# Fitting an antibody to a polar face of cytochrome-b5 reductase

How does an antibody grip a surface rich in charges and amides, where each group it buries must give up water and find a new partner? That is the problem at this site on cytochrome-b5 reductase from Pentapetalae, represented here by what may be a single domain. All structures and binding outcomes below are computed; none is measured.

Target: NVPNTPCVFLGCLDPEKFKDFKLVKRTQLSHNVAKFKFALPTPTSVLGLPIGQHISCRGKDSLNEDVVKPYTPTTLDSDVGYFELVIKMYPQGRMSQHFQVMCEGDYLAVKGPK

Starting antibody Fv: VH: QVQLVQSGAEVKKPGSSVKVSCKASGGTSSGLNISWVRQAPGQGLEWMGWIISFDGKTNYAQKFQGRVIITADESSNTAYMELNSLKSEDTAVYYCAKRTYGGSTSDGGGSVYVFGIWGQGTMVTVSS VL: DIVLTQTPLSLPVSLGDQASISCRSSQSRLNSKGSNNLHWYLQKPGQSPKLLIYKVSNRASGVPDRFSGSGSGTDFTLKISRVEAEDLGVYFCSQAYLFTPSTFGAGTKLELK

This is the structural model for those sequences.
């Protein structure tokens, strides 16, 4: 097993299963919009997301039920070592509830590309 | 690893107020997702409320609604719990606790909302 | 409002005994994905509570395998296969959703006979 090299050629994503990515920086842009920066396993890793495609993100809603929603990062594979999402958080949105409470050090489950 | 350090013990008279602090350290500079839980002597744990520091959203237990104010200061990574109109039955140890997400894929479903990190507790004694 | 009822409230044991603590929820803890929102904490004398088991049966980091949890729906059990001195204290079952009140059982004091 070589856990430090799985992202070198194919990127860090798996189209069939969710993988966890650590939130390393949260920047509040407005009262309901924030930028979320996620680390990849190494500083040279790429996410593996072709232009025009998206990722599926899994979180928990306020009742601790799983929710999955598509997102498109604002970063590209040329942005090695991380990816970023800019999220507008809606009060009634179930996935928004997950992002609303995320703090640095928490994880987001991600699957893709799709 | 994040640690929570609380302010020291307090002795208060009935009718007064107390404000307990809870400083997070040892982690990245991030927002606070802090709950407050108290324990009267010889009694169980009683959840009081929580705050999400990024937007200041709070949720208070109905028993404490109108008497408790939970706040946070992002610049100092400190959360505060203020309890007003103190009564002798408010004598208790007051804990802050950080909710943690389970980020391990081994738990079979991603994140779990548990109280994973607790402060050392602050004894508040209300007596005349 | 979710009420968690623990039995017994006091559990005297000898070291080496098996111990069993029950937690009953007024409403099912089972979500639509088959996961139960029920957790256990241990508070040793003079210490803050510490997470012991989350989602019924998952041991927190550093928790010995003599601790096990089981149950589903409304009925849950924490077992200690061989009680050691460090296990003495008060055990709380708990539930928490993201934006609703968290609740704790009244606690079960595990103490020497």
């Amino acid at each position: 097993n070589v856990p430090n090299t799985p992202c070198v050629f194919l990127g860090c994503l798996d189209p069939e299963k969710f993988k966890d990515f650590k939130l390393v920086k949260r920047t509040q842009l407005s009262h309901n919009v924030a930028k979320f920066k996620f680390a990849l396993p190494t500083p040279t890793s790429v996410l593996g997301l072709p232009i025009g495609q998206h990722i599926s993100c899994r979180g928990k809603d306020s009742l601790n039920e799983d929710v999955v929603k598509p997102y498109t990062p604002t970063t590209l594979d040329s942005d090695v070592g991380y990816f970023e999402l800019v999220i507008k958080m809606y009060p009634q949105g179930r996935m928004s509830q997950h992002f609303q409470v995320m703090c640095e050090g928490d994880y987001l489950a991600v699957k893709g590309p799709k | 690893q994040v640690q929570l350090v609380q302010s020291g013990a307090e002795v208060k008279k009935p009718g007064s107020s107390v404000k307990v602090s809870c400083k997070a350290s040892g982690g990245t500079s991030s927002g606070l997702n802090i709950s407050w839980v108290r324990q009267a002597p010889g009694q169980g744990l009683e959840w009081m409320g929580w705050i999400i520091s990024f937007d200041g959203k709070t949720n208070y237990a109905q028993k404490f609604q109108g008497r408790v104010i939970i706040t946070a200061d992002e610049s100092s990574n400190t959360a505060y719990m203020e309890l007003n109109s103190l009564k002798s039955e408010d004598t208790a140890v007051y804990y802050c606790a950080k909710r943690t997400y389970g980020g391990s894929t081994s738990d079979g479903g991603g994140s779990v909302y548990v109280f994973g990190i607790w402060g050392q507790g602050t004894m508040v004694t209300v007596s005349s | 409002d979710i009420v968690l009822t623990q039995t017994p409230l006091s559990l005297p044991v000898s070291l080496g005994d098996q111990a069993s603590i029950s937690c009953r929820s007024s409403q099912s803890r089972l979500n639509s994905k088959g996961s139960n929102n029920l957790h256990w904490y241990l508070q040793k004398p003079g210490q803050s509570p510490k997470l012991l088991i989350y989602k019924v049966s998952n041991r927190a980091s550093g928790v010995p395998d003599r601790f096990s949890g089981s149950g589903s729906g409304t009925d849950f059990t924490l077992k200690i296969s061989r009680v050691e001195a460090e296990d003495l204290g008060v055990y709380f079952c708990s539930q928490a959703y993201l934006f609703t009140p968290s609740t704790f059982g009244a606690g079960t004091k595990l103490e020497l006979k």

Antibody residues are marked HC (heavy chain) or LC (light chain) and numbered sequentially along each chain; unmarked residues belong to the target. Each round modifies the template, the best design so far.

## 1. HC p.Lys57Arg

HC Lys57, in CDR-H2, only grazes Gln100. Arginine leaves predicted binding essentially unchanged, so the template stays. It hydrogen-bonds to Gln100, and HC Asn33 gains a bond to the Val101 backbone, but HC Thr28 leaves Glu104, perhaps offsetting these gains.

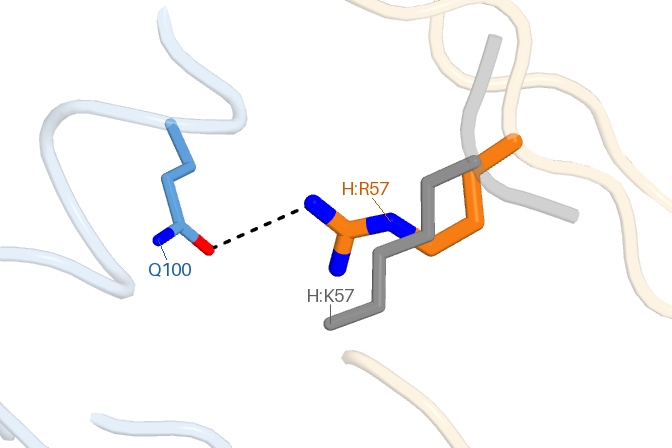
HC p.Lys57Arg beside Gln100, with the old side chain gray, the new one orange and the target blue. Only one of the repeated predictions is pictured each time, with dashes for its possible hydrogen bonds; the description keeps to bonds found in a majority of the models.

## 2. LC p.Tyr97Leu

LC Tyr97, in CDR-L3, rests against Leu63 and Asn64. The replacement ties by the score and is set aside. Leucine touches only Asn64, the pose shifts, and LC Leu98 loses its backbone bond with Ser62. The ring appears dispensable.

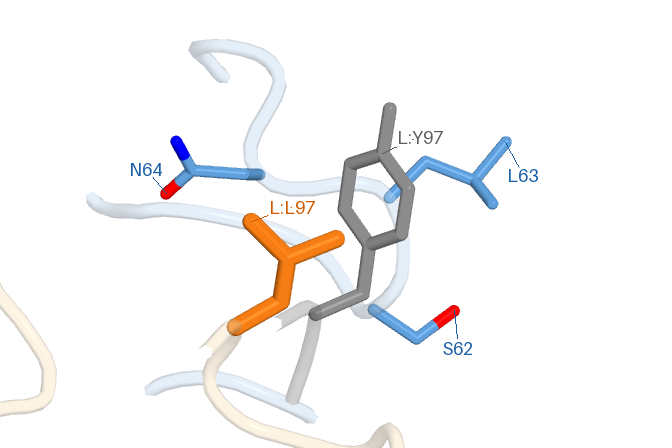
LC p.Tyr97Leu with Ser62, Leu63 and Asn64.

## 3. HC p.Phe54Gly

HC Phe54, in CDR-H2, lies against Arg26 and Cys103. Glycine is predicted to impair binding severely and is rejected. No reliable pose emerges; removing the ring probably costs important packing and may loosen the loop.

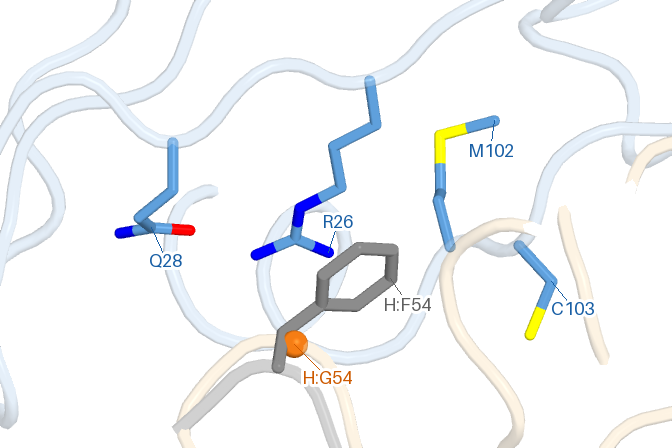
HC p.Phe54Gly with Arg26, Gln28, Met102 and Cys103.

## 4. HC p.Phe54Tyr and LC p.Phe99Thr

HC Phe54 again starts against Arg26 and Cys103, while LC Phe99, in CDR-L3, covers Ser62, Gln97 and Val101. The pair is superior by the score and becomes the template.

In a shifted pose, HC Tyr54 keeps the ring's contacts, adds Gln28 and hydrogen-bonds to the Glu104 backbone. LC Thr99 merely brushes Ser62, and HC Asn33 bonds to the Val101 backbone. The added hydroxyl plausibly suits this polar pocket, but neither replacement can be credited alone.

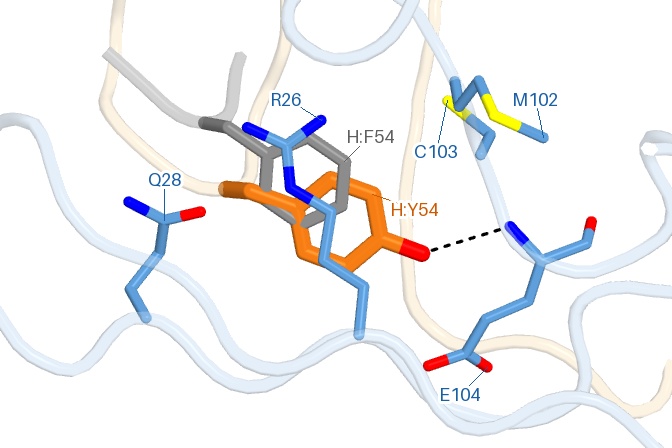
HC p.Phe54Tyr with Arg26, Gln28, Met102, Cys103 and Glu104.

## 5. HC p.Asp55Gln

In this template, HC Asp55 of CDR-H2 forms a salt bridge with Arg26 and a hydrogen bond with Gln100. Glutamine is predicted to impair binding and is dropped. It scarcely reaches either partner, and HC Tyr54 loses its bond to Glu104. A short, negative side chain probably fits better beside the arginine.

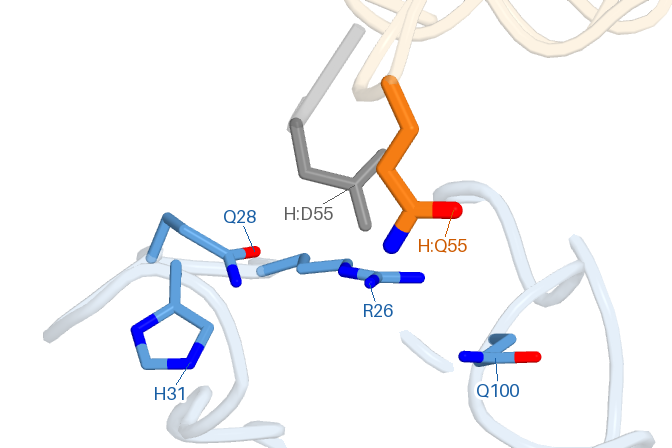
HC p.Asp55Gln with Arg26, Gln28, His31 and Gln100.

## 6. HC p.Tyr54Ala and HC p.Tyr101Phe

HC Tyr54 engages Arg26, Gln28, Cys103 and Glu104; HC Tyr101, in CDR-H3, leans on Tyr107. This combination is inferior by the score, and the template stands. Alanine retains only Arg26, whereas phenylalanine still meets Tyr107. The missing ring is the likelier cause, though the two effects are not separated.

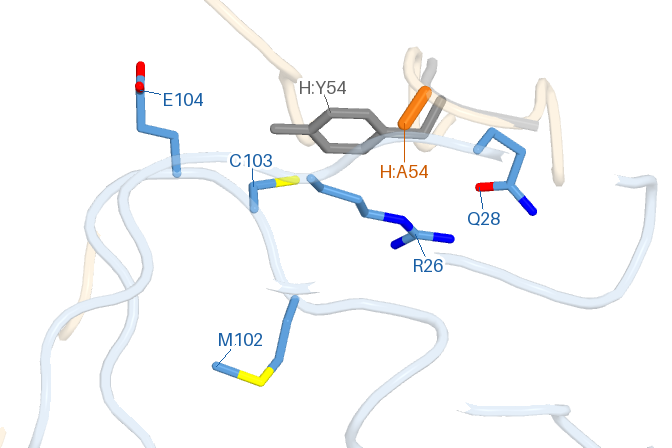
HC p.Tyr54Ala with Arg26, Gln28, Met102, Cys103 and Glu104.

## 7. LC p.Leu98His

LC Leu98, in CDR-L3, sits among Lys60, Asp61, His98 and Val101. With histidine, predicted binding holds level and the template is kept. The new residue exchanges the His98 contact for Ser62 and hydrogen-bonds to the Lys60 backbone, suggesting that a polar side chain can serve if it still fills the space.

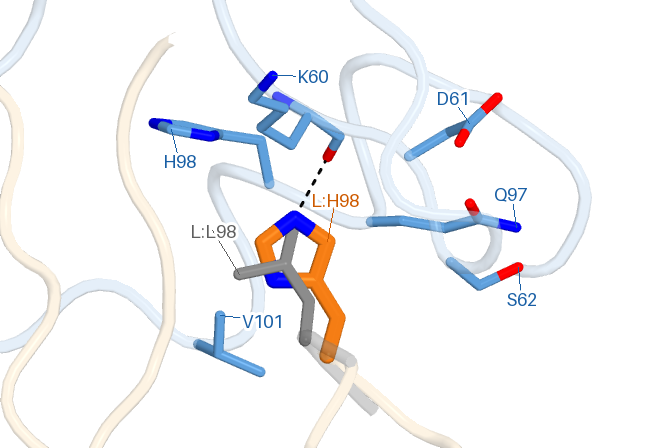
LC p.Leu98His with Lys60, Asp61, Ser62, Gln97, His98 and Val101.

## 8. HC p.Ser30Asp and HC p.Tyr101Lys

HC Ser30, in CDR-H1, skims Lys25 and Glu104, and HC Tyr101 contacts Tyr107. Together the replacements are predicted to impair binding, so neither is kept. Aspartate brings negative charge close to Glu104, while lysine makes only glancing contact with Asp20 and Tyr107. Repulsion, lost packing or both could be responsible.

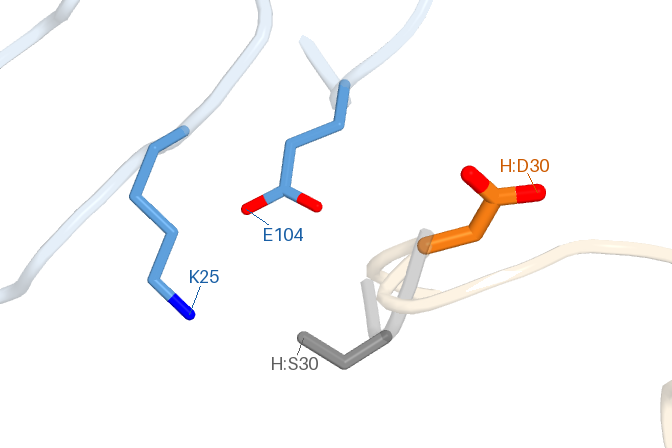
HC p.Ser30Asp with Lys25 and Glu104.

## 9. HC p.Tyr54Arg

HC Tyr54 spans Arg26, Gln28 and Cys103 and bonds to the Glu104 backbone. By the score, arginine is far inferior, and it is discarded. It contacts only Arg26, placing positive charge beside positive charge. The pose shifts, and CDR-L1 loses bonds to Asn64 and Glu65. Repulsion likely compounds the loss of the ring.

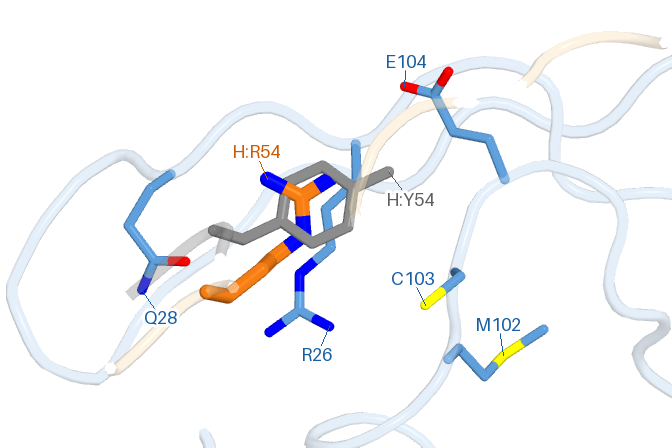
HC p.Tyr54Arg with Arg26, Gln28, Met102, Cys103 and Glu104.

## 10. HC p.Asp107Ala

HC Asp107, in CDR-H3, has only slight contact with Arg58. Alanine makes no appreciable difference to the score and is not adopted. It has no persistent target partner, so the original carboxylate probably contributes little.

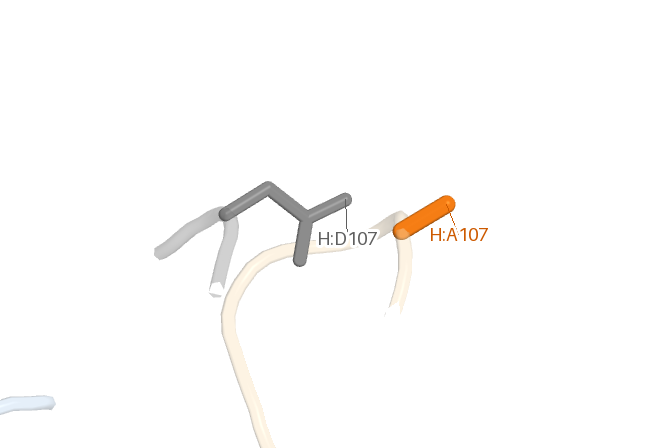
HC p.Asp107Ala, with the old binder laid onto the new pose and no target residue near enough to draw.

## 11. HC p.Thr105Lys

HC Thr105, also in CDR-H3, grazes Asp20 and Arg58. Predicted binding is much the same with lysine, leaving the template in place. The side chain only brushes Asp20, while HC Asn33 and HC Tyr101 lose their contacts with Val101 and Tyr107, respectively. Merely approaching an opposite charge seems insufficient.

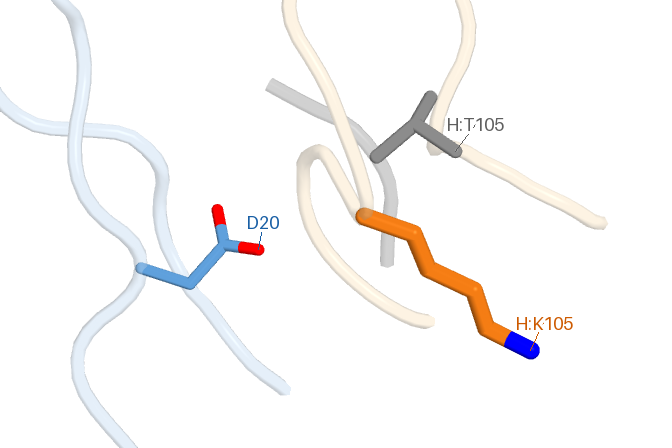
HC p.Thr105Lys with Asp20.

## 12. HC p.Asp107Trp

HC Asp107, at the fringe of Arg58, now becomes tryptophan. The result is level by the score, and aspartate stays. The indole scarcely touches Phe18 and Arg58, and HC Asp55 loses its bond to Gln100. With small and large replacements both neutral, this position looks peripheral.

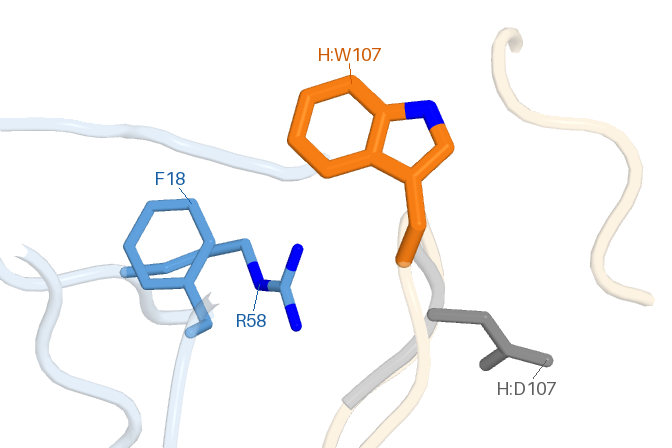
HC p.Asp107Trp with Phe18 and Arg58.

## 13. HC p.Ser30Thr and LC p.Leu98Asp

HC Ser30 lightly touches Lys25 and Glu104; LC Leu98 nestles against Lys60, Asp61, His98 and Val101. The pair is predicted to impair binding greatly and is rejected. There is no dependable pose to inspect. Burying a carboxylate near Asp61 and Val101 could be costly, but the threonine may also contribute.

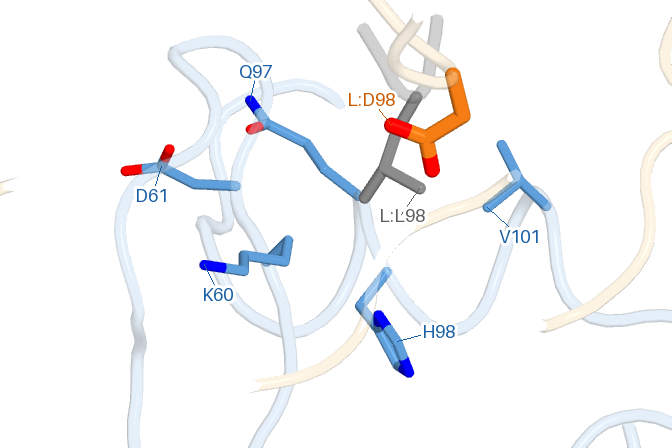
LC p.Leu98Asp with Lys60, Asp61, Gln97, His98 and Val101.

## 14. HC p.Gly103Arg

HC Gly103, in CDR-H3, has no steady contact with the target. Arginine is predicted to improve binding and enters the template. It lies against Asp20 and Tyr107, while the backbones of HC Tyr101 and HC Ser104 gain hydrogen bonds to Asp106 and Asp20, respectively. A long cation suits an acid beside an aromatic ring, and probably helps seat the whole loop.

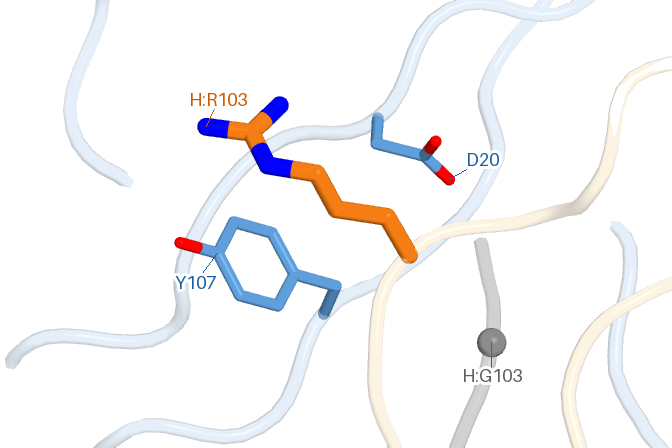
HC p.Gly103Arg with Asp20 and Tyr107, the old binder laid onto the new pose.

## 15. HC p.Tyr101Gln

HC Tyr101 now contacts Lys60, His98 and Asp106, and its backbone bonds to Asp106 and Tyr107. Glutamine is superior by the score and is carried forward.

It packs against Asp106 and hydrogen-bonds to the Tyr107 backbone. HC Arg103 gains a salt bridge with Asp20 and HC Tyr113 a hydrogen bond with Asp106, although HC Ser104 gives up its bonds to Asp20 and Arg58. The slimmer amide may let its neighbors pair more effectively with the two acids.

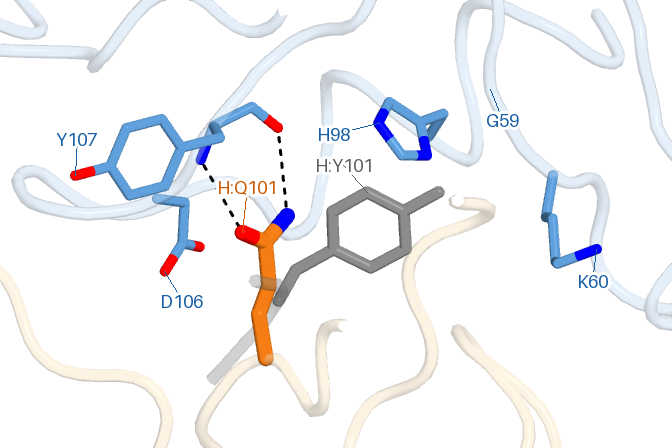
HC p.Tyr101Gln with Gly59, Lys60, His98, Asp106 and Tyr107.

## 16. HC p.Ile52Leu and LC p.Thr99Leu

HC Ile52, in CDR-H2, rests on Val101, and LC Thr99 now hydrogen-bonds to Ser62. Predicted binding barely moves, so the template is retained. HC Leu52 meets Gln100 and Val101, and LC Leu99 meets Gln97 and Val101. The added packing may balance the lost Ser62 bond, HC Tyr54–Glu104 bond and HC Asp55–Arg26 salt bridge.

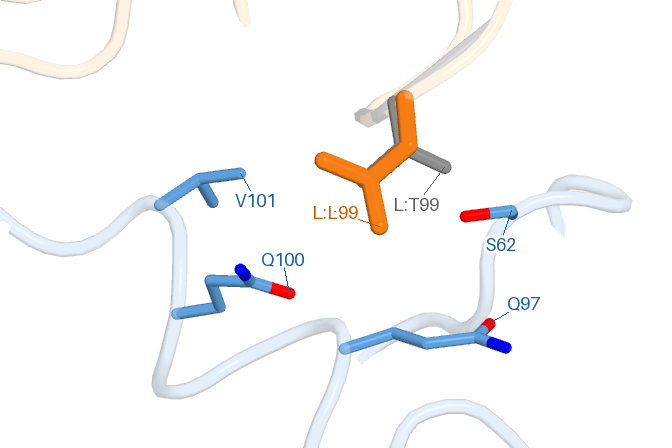
LC p.Thr99Leu with Ser62, Gln97, Gln100 and Val101.

## What this target wants from a binder

The best design comes from round 15 and carries HC p.Phe54Tyr, HC p.Tyr101Gln, HC p.Gly103Arg and LC p.Phe99Thr. It is far superior to the start by the score, with a confidently modelled interface.

Final antibody Fv: VH: QVQLVQSGAEVKKPGSSVKVSCKASGGTSSGLNISWVRQAPGQGLEWMGWIISYDGKTNYAQKFQGRVIITADESSNTAYMELNSLKSEDTAVYYCAKRTQGRSTSDGGGSVYVFGIWGQGTMVTVSS VL: DIVLTQTPLSLPVSLGDQASISCRSSQSRLNSKGSNNLHWYLQKPGQSPKLLIYKVSNRASGVPDRFSGSGSGTDFTLKISRVEAEDLGVYFCSQAYLTTPSTFGAGTKLELK

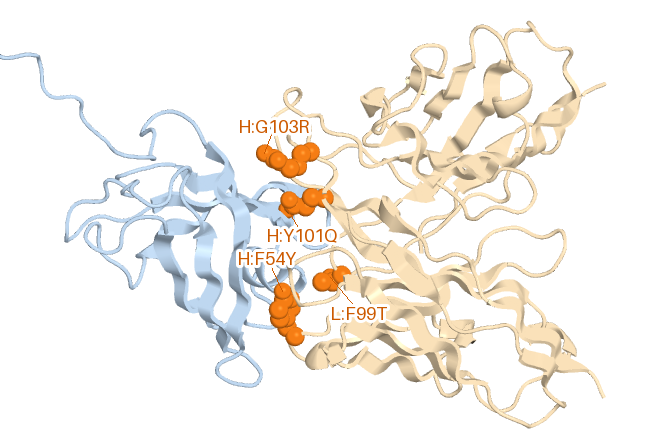
The final complex, with the target pale blue, the binder pale orange and the side chains that differ from the start as orange spheres.

The predictions favor an aromatic ring at HC 54 against Arg26 and Cys103, with aspartate at HC 55 to meet Arg26 and Gln100. In CDR-H3 they favor arginine at HC 103 for Asp20 and Tyr107 and, in its company, glutamine at HC 101 beside Asp106.

Val101 is covered by HC Ile52, HC Tyr113 and LC 98, where leucine or histidine serves. CDR-L1 adds hydrogen bonds to Asn64 and Glu65, though its own residues go untested. HC 57, 105 and 107 and LC 97 tolerate the replacements tried, without predicted gain.

The models argue against tiny or positive side chains at HC 54 and against trading HC Asp55 for glutamine. More tentatively, because the evidence comes from paired replacements, they disfavor acids at HC 30 and LC 98, close to the target's own Glu104 and Asp61.